# Designing a minibinder for a DUF3237 family protein

The target was a DUF3237 family protein from Phenylobacterium aquaticum.

Target sequence: MRGEKIYDYVIDITGLTDFGVSLEAIMSGAEPIPPQGARFDFTFEGRATGRIAGRLYGTDYYHMRADGRGELNIRGVIETDDGCRISLFADGVTTPRAGEAVTDLFENVRLHTSAPAYAWVNSRQIWALGTSADGKIQISAYLQ

Starting binder sequence: DDDRERRRRILERLLELARKSKDPKEATAILRRIERRLAEEGNYAGMAAAQILFFIVLYKIQR

The two are predicted to dock like this:
């Protein structure tokens, strides 16, 4: 059983940088997937709700492996609705589901802040689970 | 060979249509067709790429 859920996010990808292999070429099969995979930087923004509520934004330094699994490396900020800033580091993996147009996301999350109202995050391991489908990424975060 | 090239052209055409659409519902329907085709083919890297393109296309339409 997961621990206490502390927030949910919904995010959008707002920008993209590739490093020589385009998403279009991978999608259509116009180019073979390189053995080293393909690298992308995605900027994102969204909102968190729950025990931590506010605006979320940052960059995912993403690596697509040749088999379609993703390696997530996220650096972001949560700006809470009550005026605090929380640093967010996450790493994780994505796995496409066989036969479904859904990708599962699994993340380790580390939060940090000097704001007293949210200092409870500083010594906690956080796990996040989510899906990507239908043009939406939805993620739920849980205390360990 | 010829089947692979035809599938590539279909996918490229569908993406072009989604990008030219000004209606988010229309673009969503087209992008879902791309995702379903790739998932049915077992093309997981292609599906992952399509899902990311899905976000980018919809974000631009809705700005």
């Amino acid at each position: 059983m997961r621990g206490e859920k502390i927030y949910d996010y919904v995010i959008d990808i707002t920008g993209l940088t590739d490093f020589g292999v385009s998403l279009e070429a991978i999608m259509s099969g116009a180019e073979p997937i390189p053995p080293q995979g393909a690298r992308f930087d995605f900027t994102f923004e969204g909102r968190a709700t729950g025990r931590i509520a506010g605006r979320l934004y940052g960059t995912d330094y993403y690596h697509m492996r040749a088999d379609g699994r993703g390696e997530l490396n996220i650096r972001g900020v949560i700006e809470t609705d009550d005026g605090c800033r929380i640093s967010l580091f996450a790493d994780g993996v994505t796995t496409p589901r066989a036969g479904e147009a859904v990708t599962d996301l699994f993340e380790n999350v580390r939060l940090h802040t000097s704001a007293p109202a949210y200092a409870w995050v500083n010594s906690r391991q956080i796990w996040a689970l989510g899906t990507s489908a239908d043009g939406k990424i939805q993620i739920s975060a849980y205390l360990q | 060979d010829d089947d692979r090239e035809r599938r590539r052209r279909i996918l490229e055409r569908l993406l072009e249509l989604a990008r030219k659409s000004k209606d988010p519902k229309e673009a969503t329907a087209i992008l879902r067709r791309i995702e379903r085709r790739l998932a049915e083919e077992g093309n997981y890297a292609g599906m992952a790429a399509a899902q990311i393109l899905f976000f980018i296309v919809l974000y631009k339409i809705q700005r």

All structures and effects on binding described here were computed, and none has been tested by experiment.

## The target's helix and nearby loops

The first variant changed R to Y at position 8, in the binder's first helix, and the predicted effect was unfavorable for binding. R8 had rested against the target's S28 and A30, where a helix gives way to a loop. Tyrosine touched the same residues, so the contacts did not explain the decline. The starting design remained the current lead.

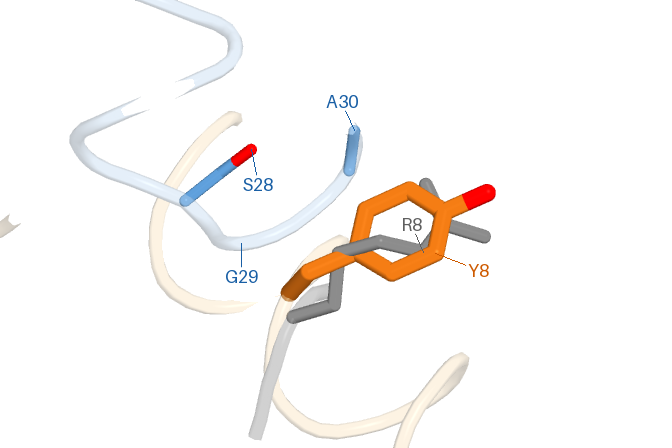
R to Y at position 8 beside target S28, G29 and A30, with the old side chain gray, the new one orange and target residues blue. Throughout, dashed lines are the polar contacts of just the one model drawn; the text follows the consensus of the predictions, so the two can differ.

With E to G at position 12, one turn along, interaction with the target was predicted to be strongly disfavored. E12 had lain against the target's S28 and formed a hydrogen bond with it, whereas glycine made no lasting contact. Glycine also tends to destabilize helices, which may have added to the cost.

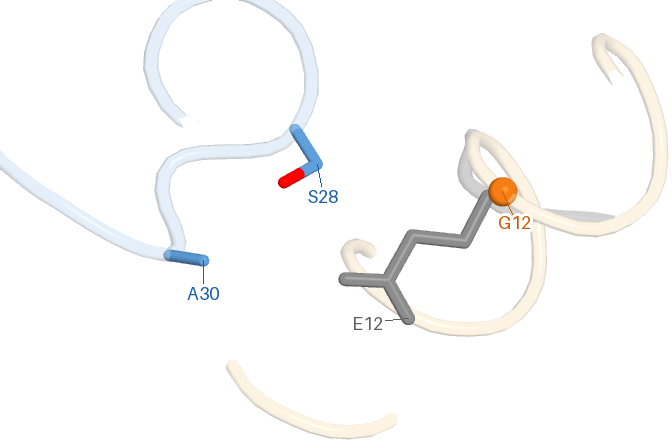
E to G at position 12, with target S28 and A30.

Following E to R at position 12 and A to D at position 49, the modeled complex showed severely impaired binding, and the binder could not be placed reliably. E12 had engaged the target's S28, while A49, in the binder's third helix, had nestled against the target's L23, I26 and M27. Burying a charge among those hydrophobic residues was a plausible cause, although the two changes were not separated.

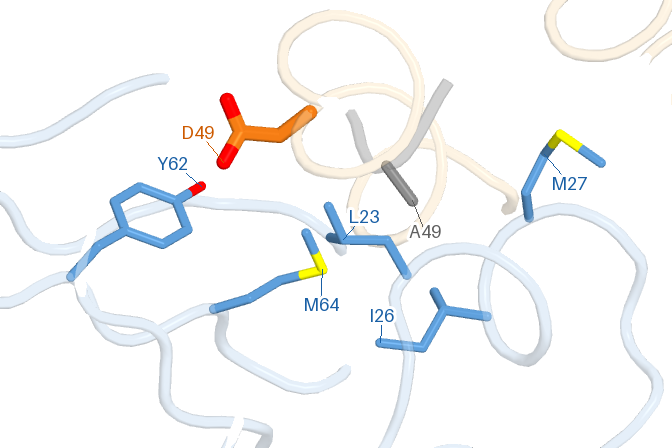
A to D at position 49, overlaid on the earlier design's pose, with target L23, I26, M27, Y62 and M64.

Changing A to V at position 39, in the second helix, gave a predicted gain in affinity. Alanine had reached only the target's E100, but valine also met G99 and A101 in that loop, probably covering it more fully with its extra methyl groups. Elsewhere, the binder's L11 and L38 gained contact with the target's M27 as A50 lost it. This variant became the current lead.

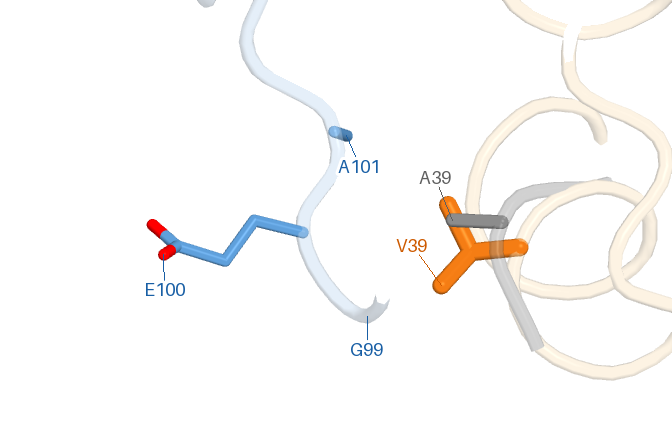
A to V at position 39, with target G99, E100 and A101.

The next variant combined R to I at position 8 with Y to P at position 44, and predicted target engagement improved over the current lead. I8 kept the contacts with the target's S28 and A30 and added G29, whose backbone also accepted a hydrogen bond from the binder's R4. P44 retained the target's P96 but gave up A98. Proline often suits the start of a helix, as here in the third, but neither change could be credited alone. Both were carried forward.

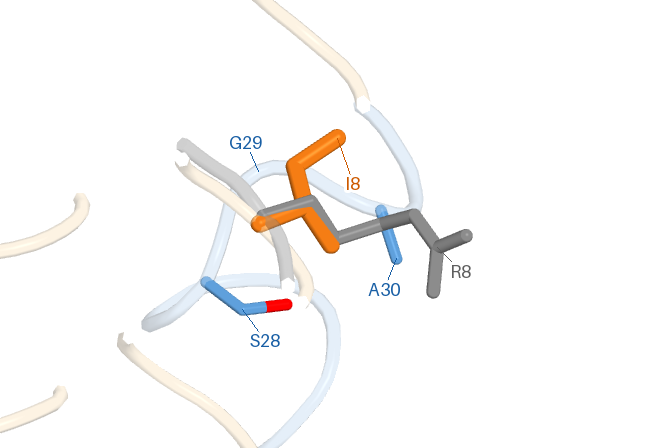
R to I at position 8, with target S28, G29 and A30.

## Around the target's M27 and P96

For L to F at position 15, in the first helix, predicted affinity was essentially unaltered. Phenylalanine lay against the target's E24 and M27 as leucine had, while the binder's neighboring L11, E12 and R19 each lost some contact. The ring appeared to fit without offering an advantage, and leucine stayed.

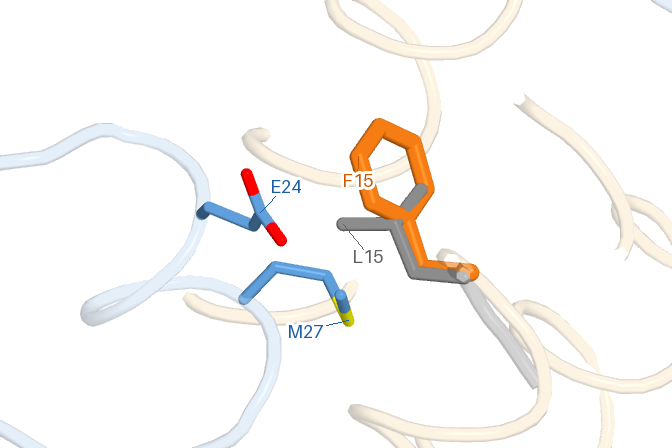
L to F at position 15, with target E24 and M27.

Changing A to P at position 45 and M to V at position 47 had a highly unfavorable predicted effect on binding, leaving no dependable model of the complex. A45 had only grazed the target's I26, I33, D67 and G68, while M47 had leaned on P96 and A101. A second consecutive proline might have distorted the start of the third helix, or valine might have been too short to replace methionine.

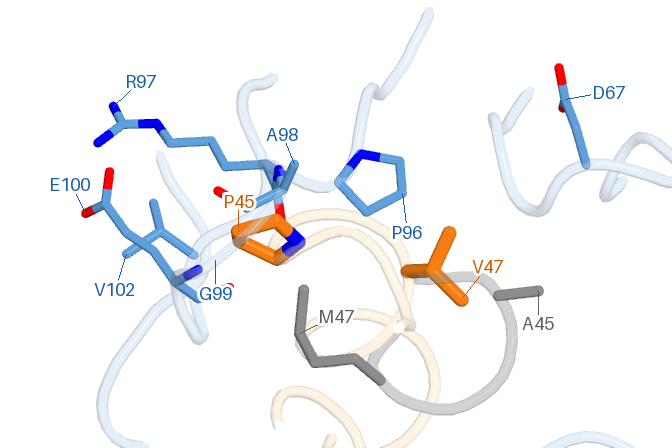
A to P at position 45 and M to V at position 47, overlaid on the earlier design's pose, with target D67, P96, A98 and E100.

Under the variant with L to W at position 15 and I to W at position 34, the predicted interaction was heavily disfavored. W15 still met the target's E24 and M27, but W34, in the second helix, lost the contact that isoleucine had made with M27. The salt bridge from the binder's R19 to the target's E24 also disappeared. Together, the two large rings may have crowded the helices around M27.

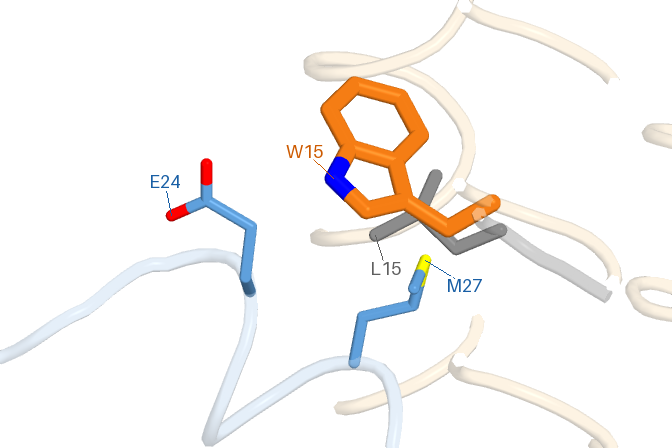
L to W at position 15, with target E24 and M27.

After I to E at position 34 alone, the complex showed greatly impaired predicted binding. Glutamate still touched the target's M27, but the binder's I8 slipped away from the target's S28 and G29. A carboxylate is a poor partner for methionine, and it may also have upset the binder's own packing. Taken with the tryptophan variant, this suggested a need for a hydrophobic side chain of moderate size.

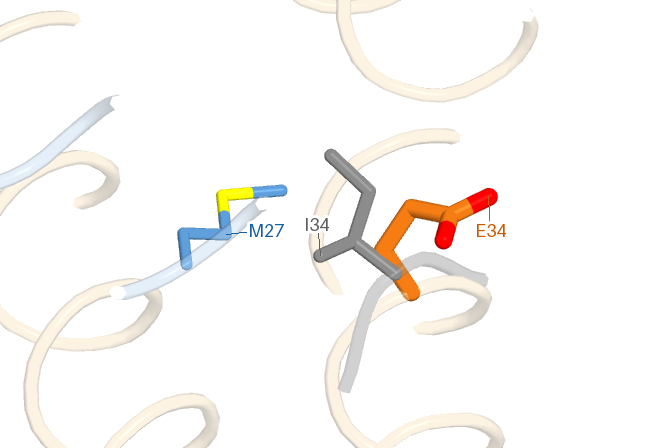
I to E at position 34, with target M27.

## The third helix and its neighbors

Pairing I to L at position 8 with F to Y at position 54 left predicted affinity roughly at parity. L8 kept the target's S28 and A30 but lost G29, and Y54 sat against the target's G135 just as phenylalanine had. The binder's R32 gained a hydrogen bond to the backbone of the target's D134, while Y59 lost its bond to the target's E45. These conservative changes seemed to trade small gains for small losses, and neither was kept.

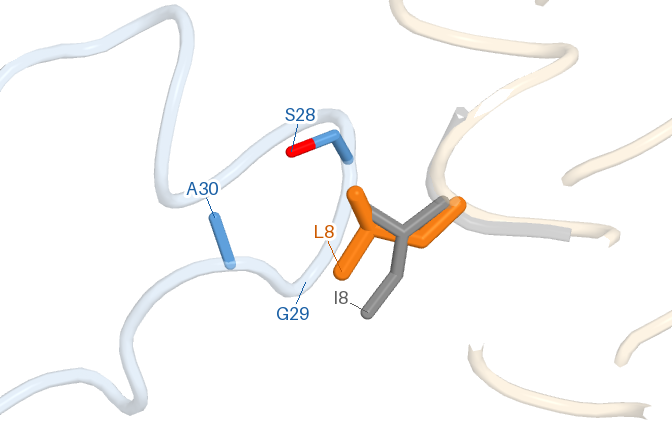
I to L at position 8, with target S28, G29 and A30.

With A to F at position 45 and F to V at position 55, modeled target engagement was comparable to that of the current lead. F45 settled against the target's I33, D67 and G68, which alanine had scarcely reached. V55 preserved contact with the target's I13, G135 and I137 and exchanged K136 for D12. The binder's I34, V39 and M47 each lost contact, perhaps offsetting the additions. The lead was retained.

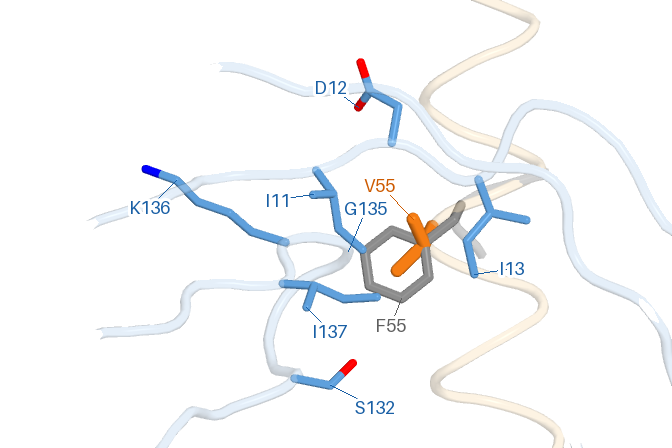
F to V at position 55, with target D12, I13, G135, K136 and I137.

Predicted affinity was compromised by A to N at position 45. Asparagine reached further than alanine, touching the target's I33 and hydrogen bonding to the backbone of A66 and G68. However, the binder's P44 and M47 both lost the target's P96. New hydrogen bonds must repay the cost of stripping water from polar groups, and these apparently did not also make up for the lost packing.

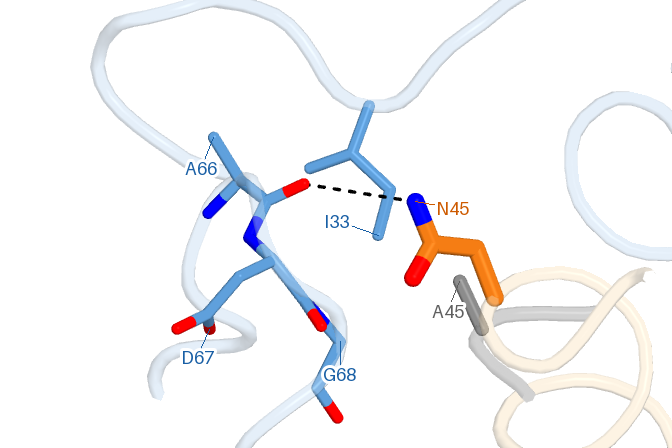
A to N at position 45, with target I33, A66, D67 and G68.

Changing A to Y at position 45 and Y to L at position 59 was about neutral for predicted binding. Unlike alanine, Y45 lay firmly against the target's D67, G68 and P96, and it bonded to the D67 backbone. L59 kept the target's T14 but lacked the hydroxyl needed to bond with the target's E45. A gain at one end of the helix may have balanced a loss at the other, and the lead stood.

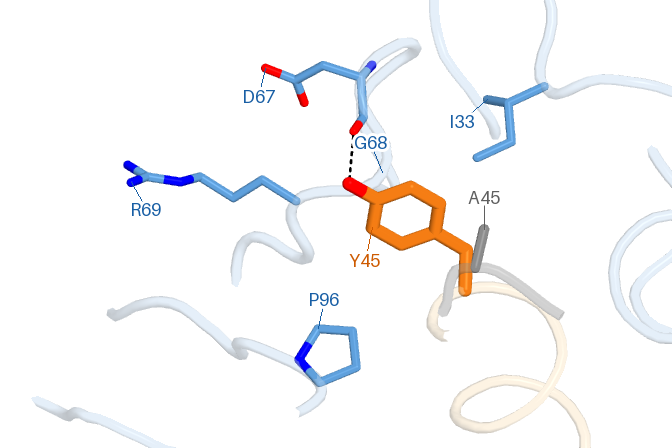
A to Y at position 45, with target I33, D67, G68 and P96.

In the variant with L to E at position 15 and R to Y at position 19, interaction with the target was expected to be disfavored. E15 retained leucine's contacts with the target's E24 and M27 but brought a negative charge close to E24. Y19 replaced arginine's salt bridge to E24 with a hydrogen bond. Both changes made the first helix less complementary to this acidic residue, a likely reason for the decline.

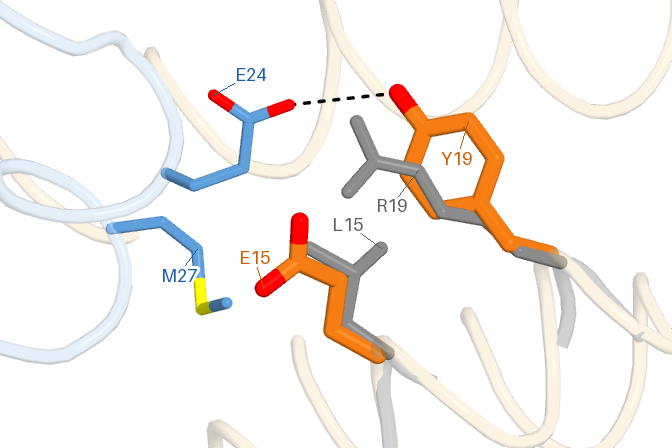
L to E at position 15 and R to Y at position 19, with target E24 and M27.

Following Q to E at position 51, in the middle of the third helix, the modeled complex showed impaired binding. Glutamine had formed hydrogen bonds with the target's T103 and the backbone of A101 and S132, whereas glutamate bonded only to S132. An amide can both donate and accept hydrogen bonds, but a carboxylate can only accept them, which probably mattered here.

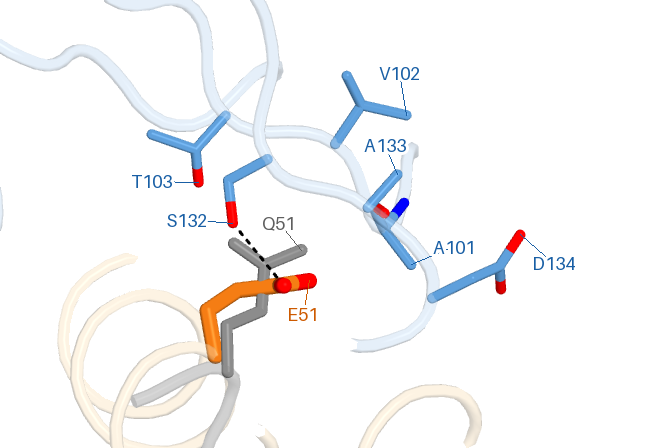
Q to E at position 51, with target A101, T103, S132 and A133.

Changing F to I at position 54 gave approximate parity in predicted affinity. Phenylalanine had rested on the target's G135, which isoleucine only brushed. That so little followed suggested the ring was dispensable, although the lead kept it.

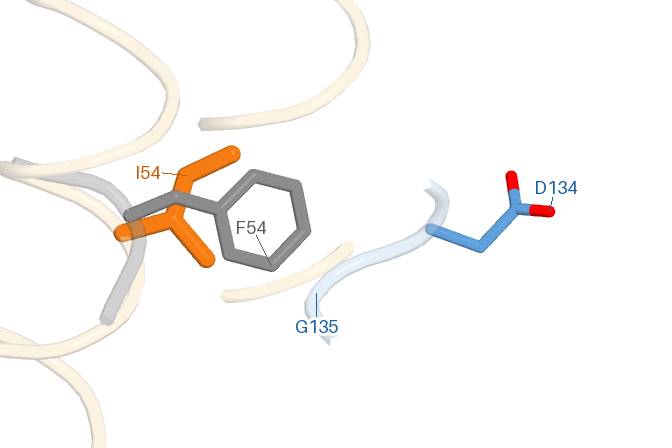
F to I at position 54, with target D134 and G135.

With M to N at position 47 and A to K at position 48, predicted engagement fell far below that of the current lead, and no trustworthy binding arrangement emerged. M47 had contacted the target's P96 and A101, and A48 had lightly touched the target's M64, G68 and P96. Asparagine removed hydrophobic surface, while lysine put a long, charged side chain where space may have been scarce. Either could have been responsible.

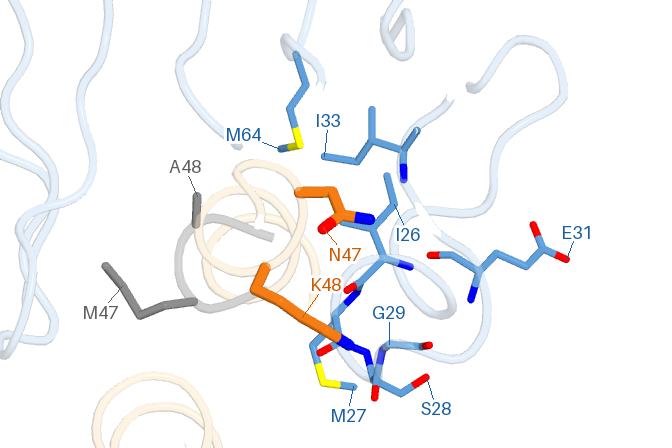
M to N at position 47 and A to K at position 48, overlaid on the earlier design's pose, with target I26, M27, I33 and M64.

For F to E at position 54 together with F to V at position 55, predicted affinity improved. E54 kept the contact with the target's G135. V55 again held the target's I13, G135 and I137 while trading K136 for D12, which the binder's Y59 now also reached. Meanwhile, V39 lost the target's E100 and A101, and M47 lost P96. Removing the rings may have let the helix sit more comfortably against the target's strands, but the contacts gave no clear explanation. Valine had earlier been part of a neutral pair, and neither change was tested alone. Both entered the current lead.

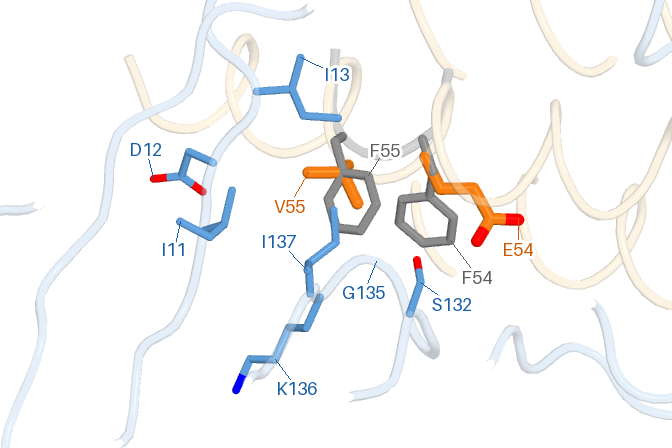
F to E at position 54 and F to V at position 55, with target D12, I13, G135 and I137.

Changing E to M at position 35 and M to G at position 47 had a sharply unfavorable predicted effect on binding, and the binder's placement became uncertain. E35, in the second helix, and M47 had both touched the target's A101. Glycine removed the side chain at 47 and may have loosened the third helix. Every variant that replaced M47 fared very poorly, though each carried a second change.

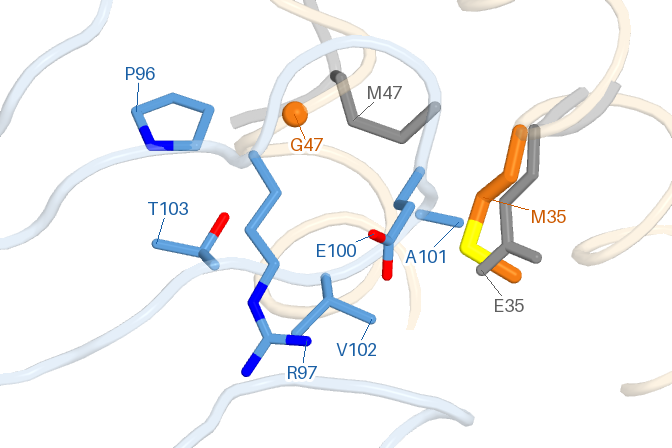
E to M at position 35 and M to G at position 47, overlaid on the earlier design's pose, with target P96, E100, A101 and T103.

## The whole interface

The best design carried R to I at position 8, A to V at 39, Y to P at 44, F to E at 54 and F to V at 55. It was predicted to bind far better than the starting design, and its interface was modeled with confidence.

Final binder sequence: DDDRERRIRILERLLELARKSKDPKEATAILRRIERRLVEEGNPAGMAAAQILEVIVLYKIQR

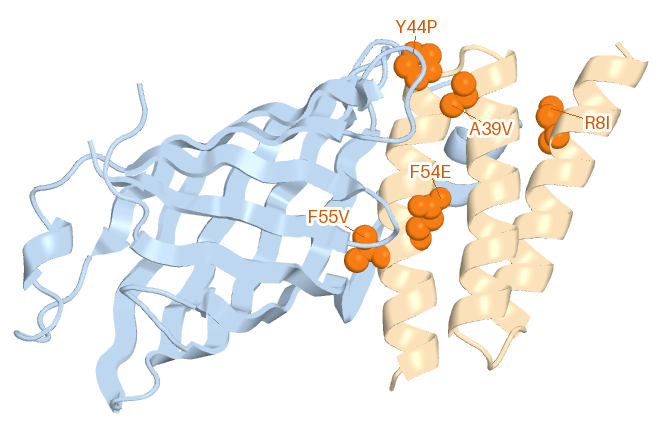
The final complex, with the target pale blue, the binder pale orange and side chains that differ from the start as orange spheres.

## What the target wants from a binder

The predictions favored a hydrophobic surface around the target's L23, I26 and M27, supplied by the binder's L11, L15, I34, L38, A49, I52 and L53. Several of these were never varied, so their roles rested on contacts alone. Position 34 favored isoleucine over glutamate, and variants with a charge at 48 or 49, or tryptophans at both 15 and 34, fared very poorly.

Around that center, the favored designs had an aliphatic residue at 8, valine at 39, proline at 44 and methionine at 47 to meet the target's loops and P96. The best also had E54 beside the target's G135 and V55 against its I13 and I137, a pair supported only in combination. Among polar contacts, the predictions favored keeping E12 by the target's S28, R19 opposite its E24, and the neutral amide of Q51 near its S132. They argued against glycine at these helical contact sites, negative charge facing the target's E24, and enlarging position 45 merely to add contacts.